Designing a minibinder for bacterial ribonuclease H

The target is bacterial ribonuclease H: MQTLYTDGSCLGNPGAGGWAVVAQFSDGTTAHWHGGAAHSTNNRMELMGAIRALELVQDISTPVTLFTDSRYVLDGINRWIKNWKQNQWRTASKQPVKNHDLWVRLDELNHSLVHWQWVRGHAGNAGNEACDAIAQAAAREYLQ

The starting binder is: MRKKRLSKSQKKEKERFLRIAIRLIKESDEEKATVYIDLGDEIYEYKLRKDGKTIEIVVRRRQ

Predicted structure:
């Protein structure tokens, strides 16, 4: 399992949300795992998808590429977490970082064999488009 | 069409994915989750519905 895609979707902000992970196996077939919540946000669902993807690869010994179309997730991993950890997970105004619970979990799971890659949404990447569709369908399962 | 057999490595890769995903679903607070996996000549769909303690597993064979 060398390639994962992750995505999240929400039908309101807040509202019914869904997340998805798509794994691509060496034989060209795929698997997916999805879930959701009745009351969430788009950013929380994108974080949940990323967390679930990292949980699948906690004990890997070879590199894995993890695709997301979320600038929120990537900016956090690449830029914001370092400063948040130095500031005890508080903003400059001393308020708790939004989604602190999920960011702490994501930071705990992240490691050097996971290569995060950005993918442009809706641009023809089959894995990302499948993941987006599954996340949206998962969100609809949580509507009243 | 001929059935395509998975190598031992390919089957182990998929079984690892399934084992980990089911464990994580059991440990989570999520009310529902679904894992879908193609094992070659069989397709498995696992649906979790947590009514606190119950996991429902649905297995579907490739037709």

All structures and binding changes described here come from computation, not measurement.

1. Can you help me understand how Y to S at position 36, with I to F at position 37, affects recognition of the target? Predicted recognition improves over the starting design. Both positions lie in the binder's first strand. S36 gives up the tyrosine's contact with target H32 but keeps the backbone hydrogen bonding, which needs no large side chain. F37, like the isoleucine, rests against target F25 and A31. Binder D38 gains backbone pairing with target T30, and binder F17 and A21 reach target W33. The strand may now sit better, though neither replacement can take sole credit. This design becomes the reference.

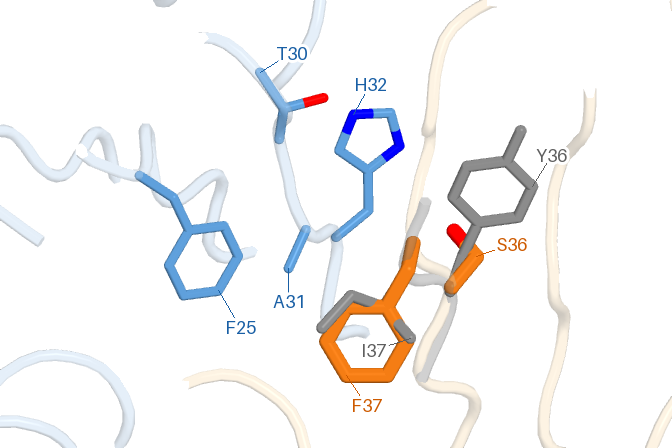
Y to S at 36 and I to F at 37 beside target F25, T30, A31 and H32, with old side chains gray, new ones orange and target residues blue. The close-ups each come from a single predicted structure, whose polar contacts are dashed; the text counts only contacts that most of the models share.

2. What's the binding verdict on K to L at position 32, with L to T at position 39? Unfavorable: predicted binding is much weaker. In the strand, L32 keeps the backbone hydrogen bond to target Y142 but no longer lies against that residue. In the following loop, the smaller T39 only grazes target T29, which leucine covered. Both ends of the strand lose contact, and either could explain the drop.

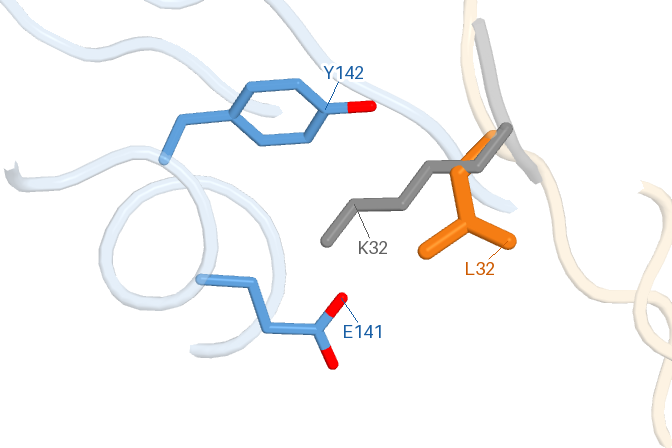
K to L at 32, near target E141 and Y142.

3. Could you check whether F to Y at position 37 gives the target a stronger partner than the reference? No, the model predicts a far weaker one. The ring still meets target F25 and A31, so the contacts don't explain the loss. Perhaps the added hydroxyl is costly to bury among nonpolar groups.

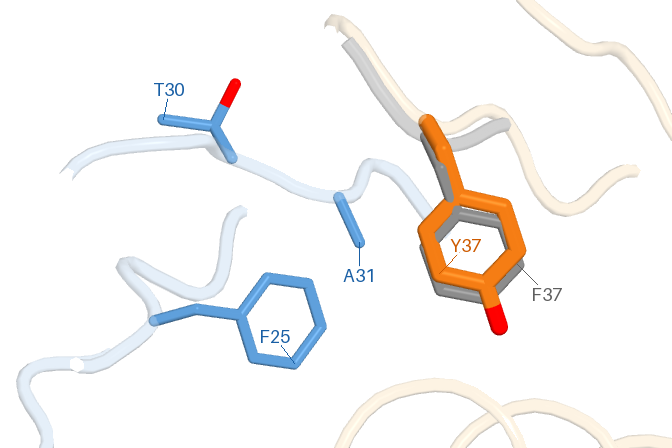
F to Y at 37, near target F25, T30 and A31.

4. How does L to F at position 24, with E to L at position 30, change affinity? It probably lowers it sharply, and the model cannot place the binder reliably. In the reference, L24 in the binder's first helix touches target W33 and E55. E30, in a loop, lies against target W19, hydrogen bonds to it and forms a salt bridge with target R52. Leucine can make neither polar interaction, and phenylalanine may crowd position 24.

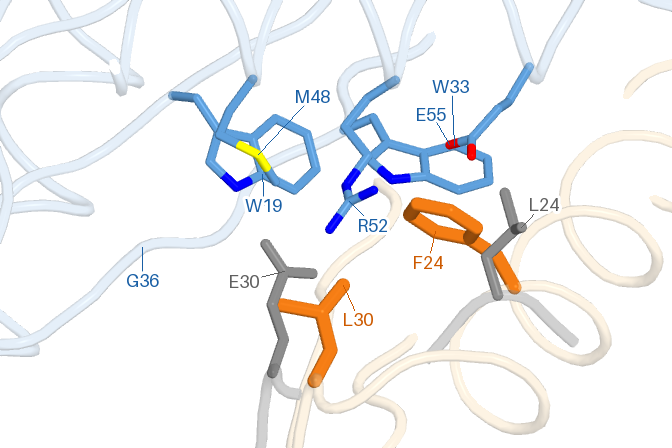
L to F at 24 and E to L at 30, near target W19, W33, R52 and E55.

5. Does K to E at position 14 confer improved recognition? No, predicted recognition worsens. From the helix, K14 leans on target F25, hydrogen bonds to target T29 and pairs its positive charge with target D27. E14 holds no lasting contact, plausibly because one carboxylate repels the other.

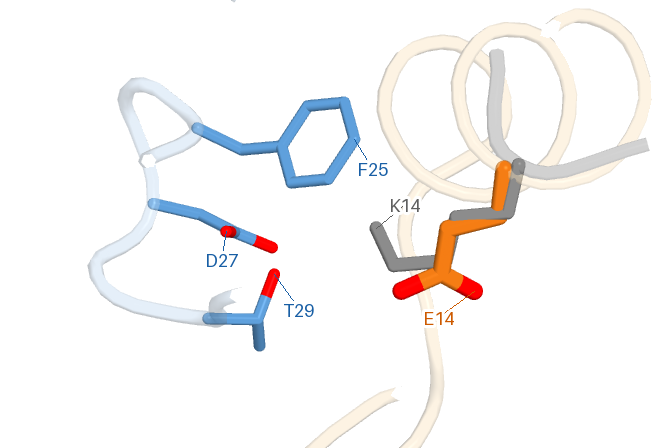
K to E at 14, near target F25, D27 and T29.

6. What happens to recognition with E to R at position 13 and F to N at position 37? It is predicted to suffer badly, and no dependable binding arrangement emerges. E13, in the helix, had touched target F25 and hydrogen bonded to the backbone of target M1. Arginine reverses its charge, while asparagine puts a small polar group where a ring covered target F25 and A31. Either could be responsible.

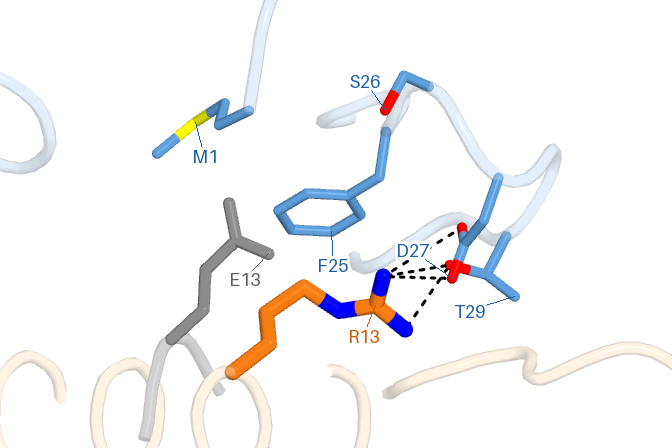
E to R at 13, near target M1, F25, S26 and D27.

7. What's the verdict on F to V at position 17? Favorable: predicted binding is much stronger. The phenylalanine in this helix position touched target F25, A31, W33 and L56. Valine keeps only F25 and L56, while binder E13 settles against target M1. The shrinking contact doesn't itself explain the gain, but a compact nonpolar side chain may let the helix seat more comfortably. V17 joins the reference.

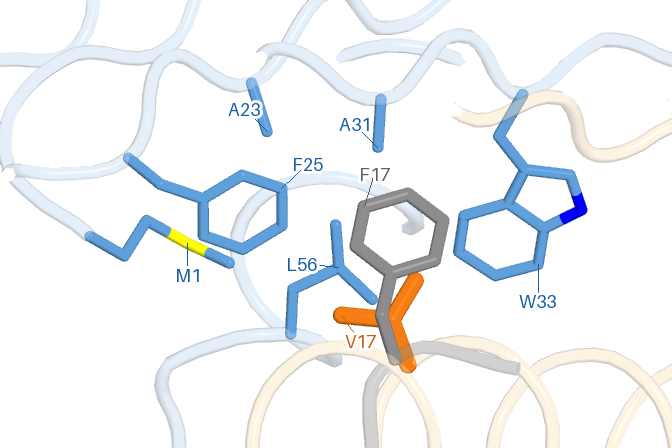
F to V at 17, near target F25, A31, W33 and L56.

8. Does I to T at position 20, with E to P at position 30, give the target a stronger partner? No, a far weaker one is predicted, with no trustworthy placement. Threonine brings a hydroxyl to the helix position that rested on nonpolar target L56. Proline constrains the loop and cannot reproduce the glutamate's bonds to target W19 and R52. The two effects cannot be separated.

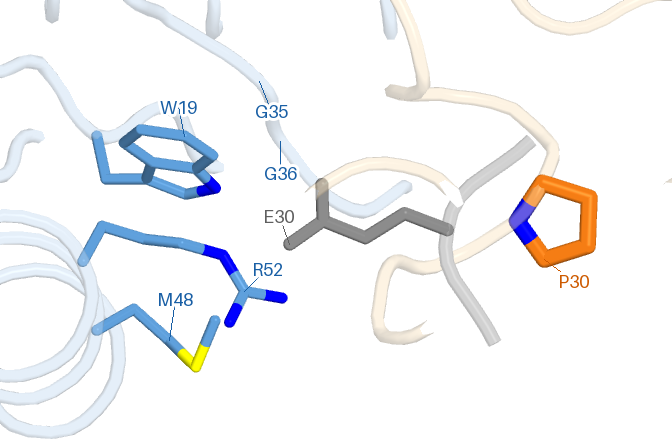
E to P at 30, with the variant overlaid on the earlier design's pose, near target W19, M48 and R52.

9. How does E to D at position 30 change affinity? It probably lowers it greatly. Aspartate keeps the negative charge but is one methylene shorter, and it merely brushes target W19, G36, M48 and R52. The hydrogen bond and salt bridge are gone. This lone replacement suggests that the site needs reach as well as charge.

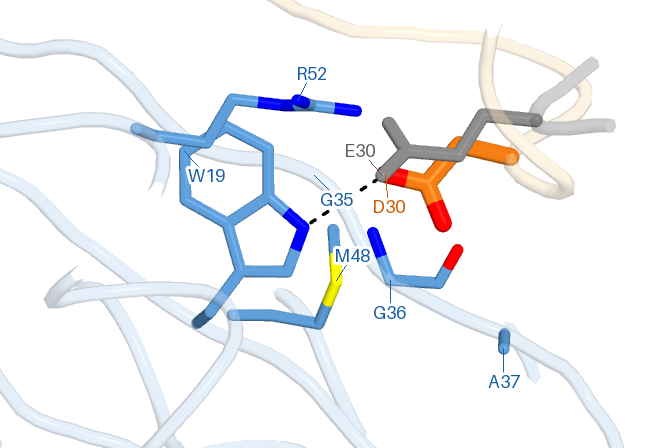
E to D at 30, near target W19, G36, M48 and R52.

10. Does M to L at position 1, with I to V at position 20, improve recognition? No; predicted recognition is about the same. The binder's first residue has no persistent hold on the target in either form. V20 keeps the contact with target L56 and adds target E55, so a slightly smaller nonpolar group seems acceptable. Neither replacement is kept.

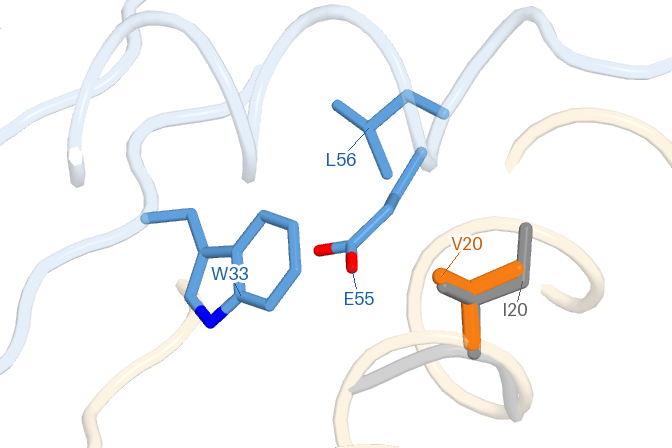
I to V at 20, near target W33, E55 and L56.

11. What is the effect on recognition of A to D at position 21 and L to D at position 24? Predicted recognition suffers severely, and the binder's position becomes uncertain. Both helix residues had rested against target W33, with L24 also touching target R52 and E55. Carboxylates here would probably have to shed water against the tryptophan ring, and D24 might repel target E55.

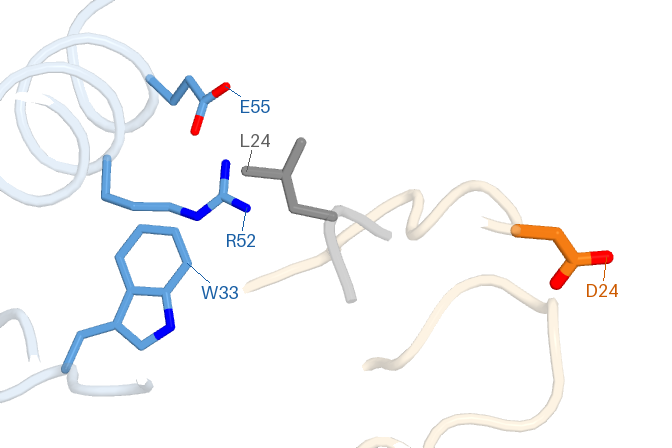
L to D at 24, with the variant overlaid on the earlier design's pose, near target W33, R52 and E55.

12. What's the verdict on S to L at position 36, with D to N at position 38? Unfavorable: binding is computed to be much weaker, with no reliable complex. These strand residues had paired through their backbones with target H32 and T30, respectively. Both new residues could in principle do the same, so the contacts leave the loss unexplained.

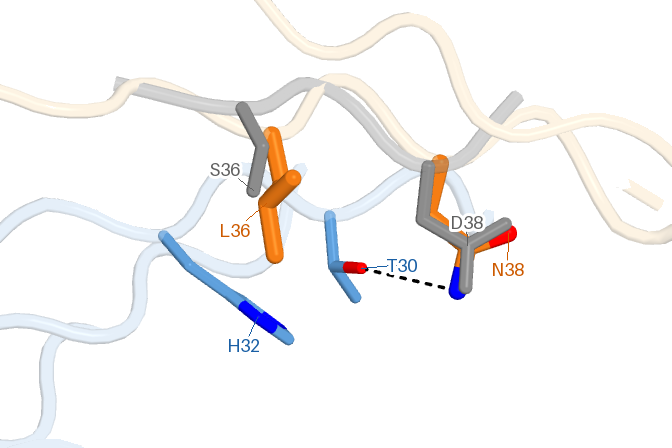
S to L at 36 and D to N at 38, near target T30 and H32.

13. Does T to G at position 34, with S to L at position 36, make a stronger partner? No, a much weaker one, by prediction. Backbone pairing with target H34 and H32 survives, and L36 even adds contact with H32. However, glycine loses the threonine's contact with H34, and binder K32 loses a salt bridge to target E141. Flexible glycine may loosen the strand, but L36 also appeared in the previous round and remains a suspect.

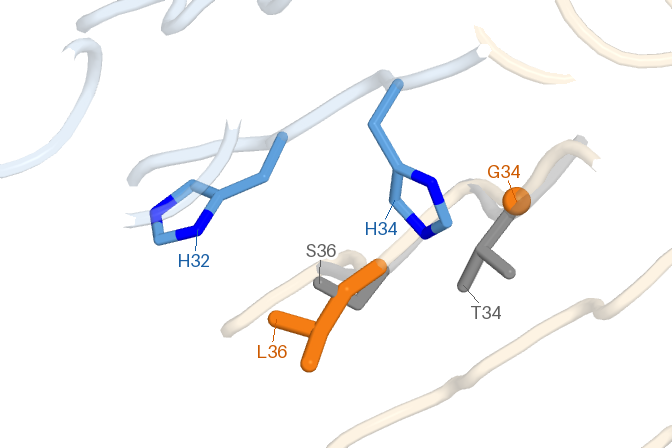
T to G at 34 and S to L at 36, near target H32 and H34.

14. How does E to Q at position 30, with S to E at position 36, change affinity? It probably lowers it steeply, and the model finds no convincing way to dock the binder. Glutamine has glutamate's reach but lacks the charge for a salt bridge with target R52. That fits the other results at position 30, although the new charge facing target H32 from position 36 may contribute.

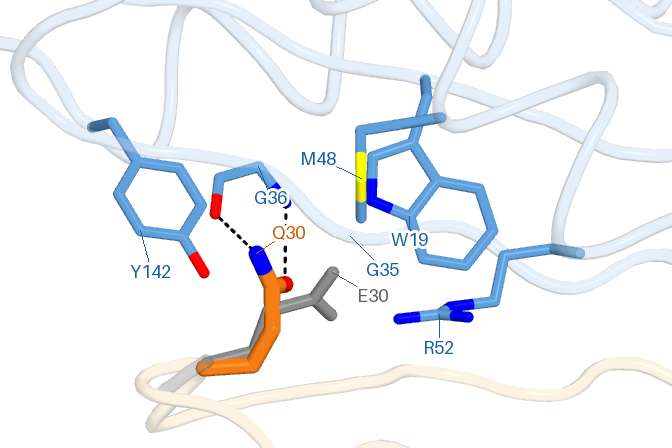
E to Q at 30, near target W19, M48 and R52.

15. Does E to I at position 13, with V to I at position 17, improve recognition? No, predicted recognition worsens greatly. I13 still touches target F25 but loses target M1, including the hydrogen bond. I17 keeps target L56 but loses F25, and binder K14 lets go of target F25 and D27. One or both replacements may shift this end of the helix.

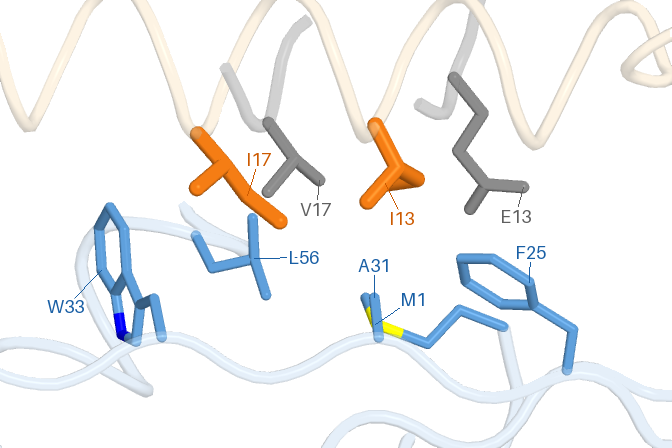
E to I at 13 and V to I at 17, near target M1, F25 and L56.

16. How does recognition respond to L to A at position 24, with L to F at position 39? It is predicted to improve. A24 still touches target W33 and R52 but leaves target E55, and F39 takes over the leucine's contact with target T29. Binder I20 now reaches target W33, while binder E13 loses target M1 and binder Q10 loses target D27. Alanine may let the helix settle toward W33, or the ring may cover T29 better. Both replacements enter the reference.

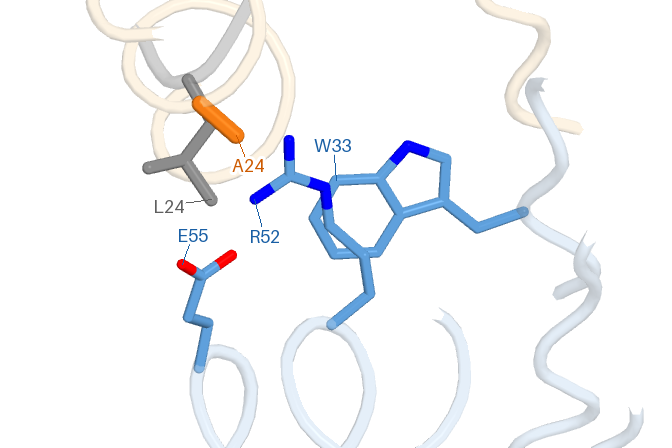
L to A at 24, near target W33, R52 and E55.

17. What's the verdict on I to M at position 20, with A to V at position 33? Unfavorable: modelled binding is much weaker. M20 keeps target E55 and L56 but loses target W33. In the strand, V33 only skims target W33 and H34, as alanine did, and now target W19 as well. Flexible methionine may fit less well than a branched side chain, or valine may crowd the binder's fold.

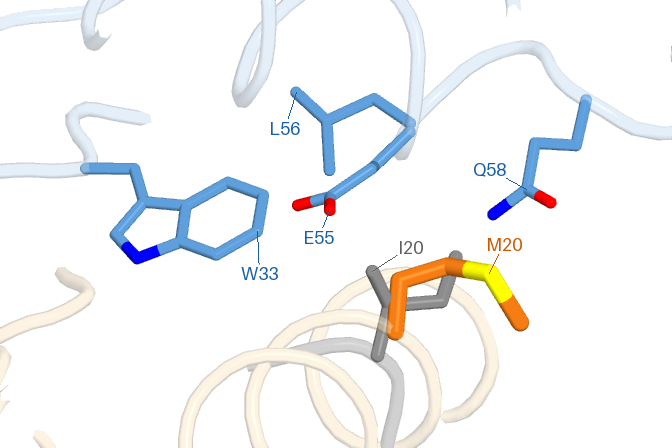
I to M at 20, near target W33, E55 and L56.

18. Does S to R at position 9, with I to V at position 20, give the target a stronger partner? No, the prediction is an equivalent one. R9, in the helix, forms a salt bridge with target D27 where serine had no stable contact. V20 retains target W33, E55 and L56. Since valine also seemed neutral in round 10, the new bridge apparently adds little, perhaps because water competes for it. The reference stays.

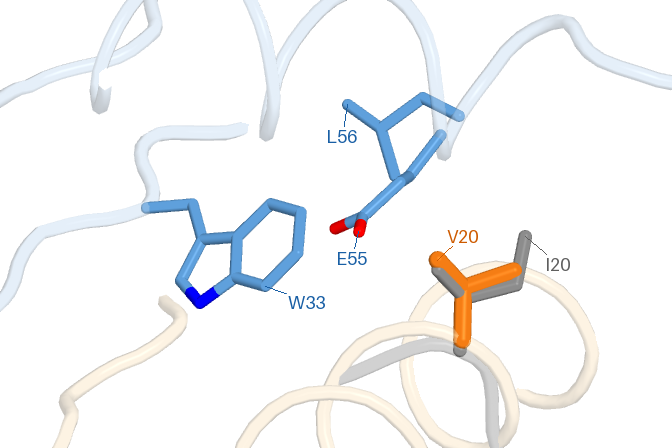
I to V at 20, near target W33, E55 and L56.

The best design overall comes from round 16 and carries V17, A24, S36, F37 and F39. It is predicted to bind far better than the starting design, through a confidently modelled interface. Its sequence is: MRKKRLSKSQKKEKERVLRIAIRAIKESDEEKATVSFDFGDEIYEYKLRKDGKTIEIVVRRRQ

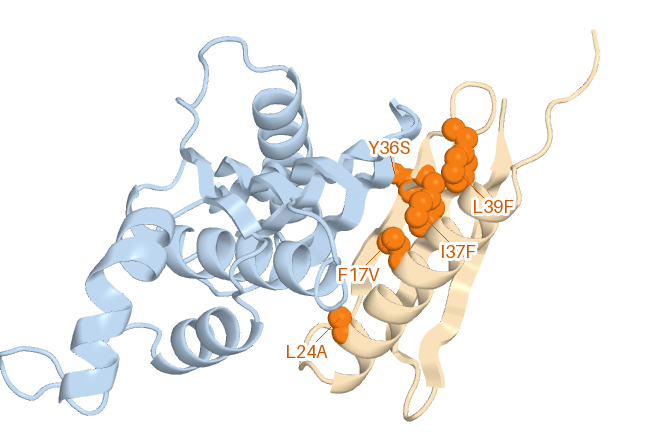
The whole final complex, with the target pale blue, the binder pale orange and side chains that differ from the start as orange spheres.

What does this target want from a binder? The predictions favor glutamate at binder position 30, with the length and charge to engage target W19 and R52. Every replacement there comes with a large predicted loss, though only aspartate is tried alone. They also favor a strand whose positions 34, 36 and 38 pair with the backbone of target H34, H32 and T30. The preferred version has K32 at target E141 and Y142, T34, V35 against target W33, a small S36, F37 against target A31 and F39 over target T29.

On the helix, the predictions favor compact nonpolar side chains facing target W33 and L56: valine at 17, isoleucine or valine at 20, and alanine at 21 and 24. They argue against phenylalanine at 17, tyrosine at 37 and glutamate at 14, near target D27. Less certainly, because these replacements come in pairs, they discourage acids at 21 and 24, glycine at 34, leucine at 36 and replacing E13.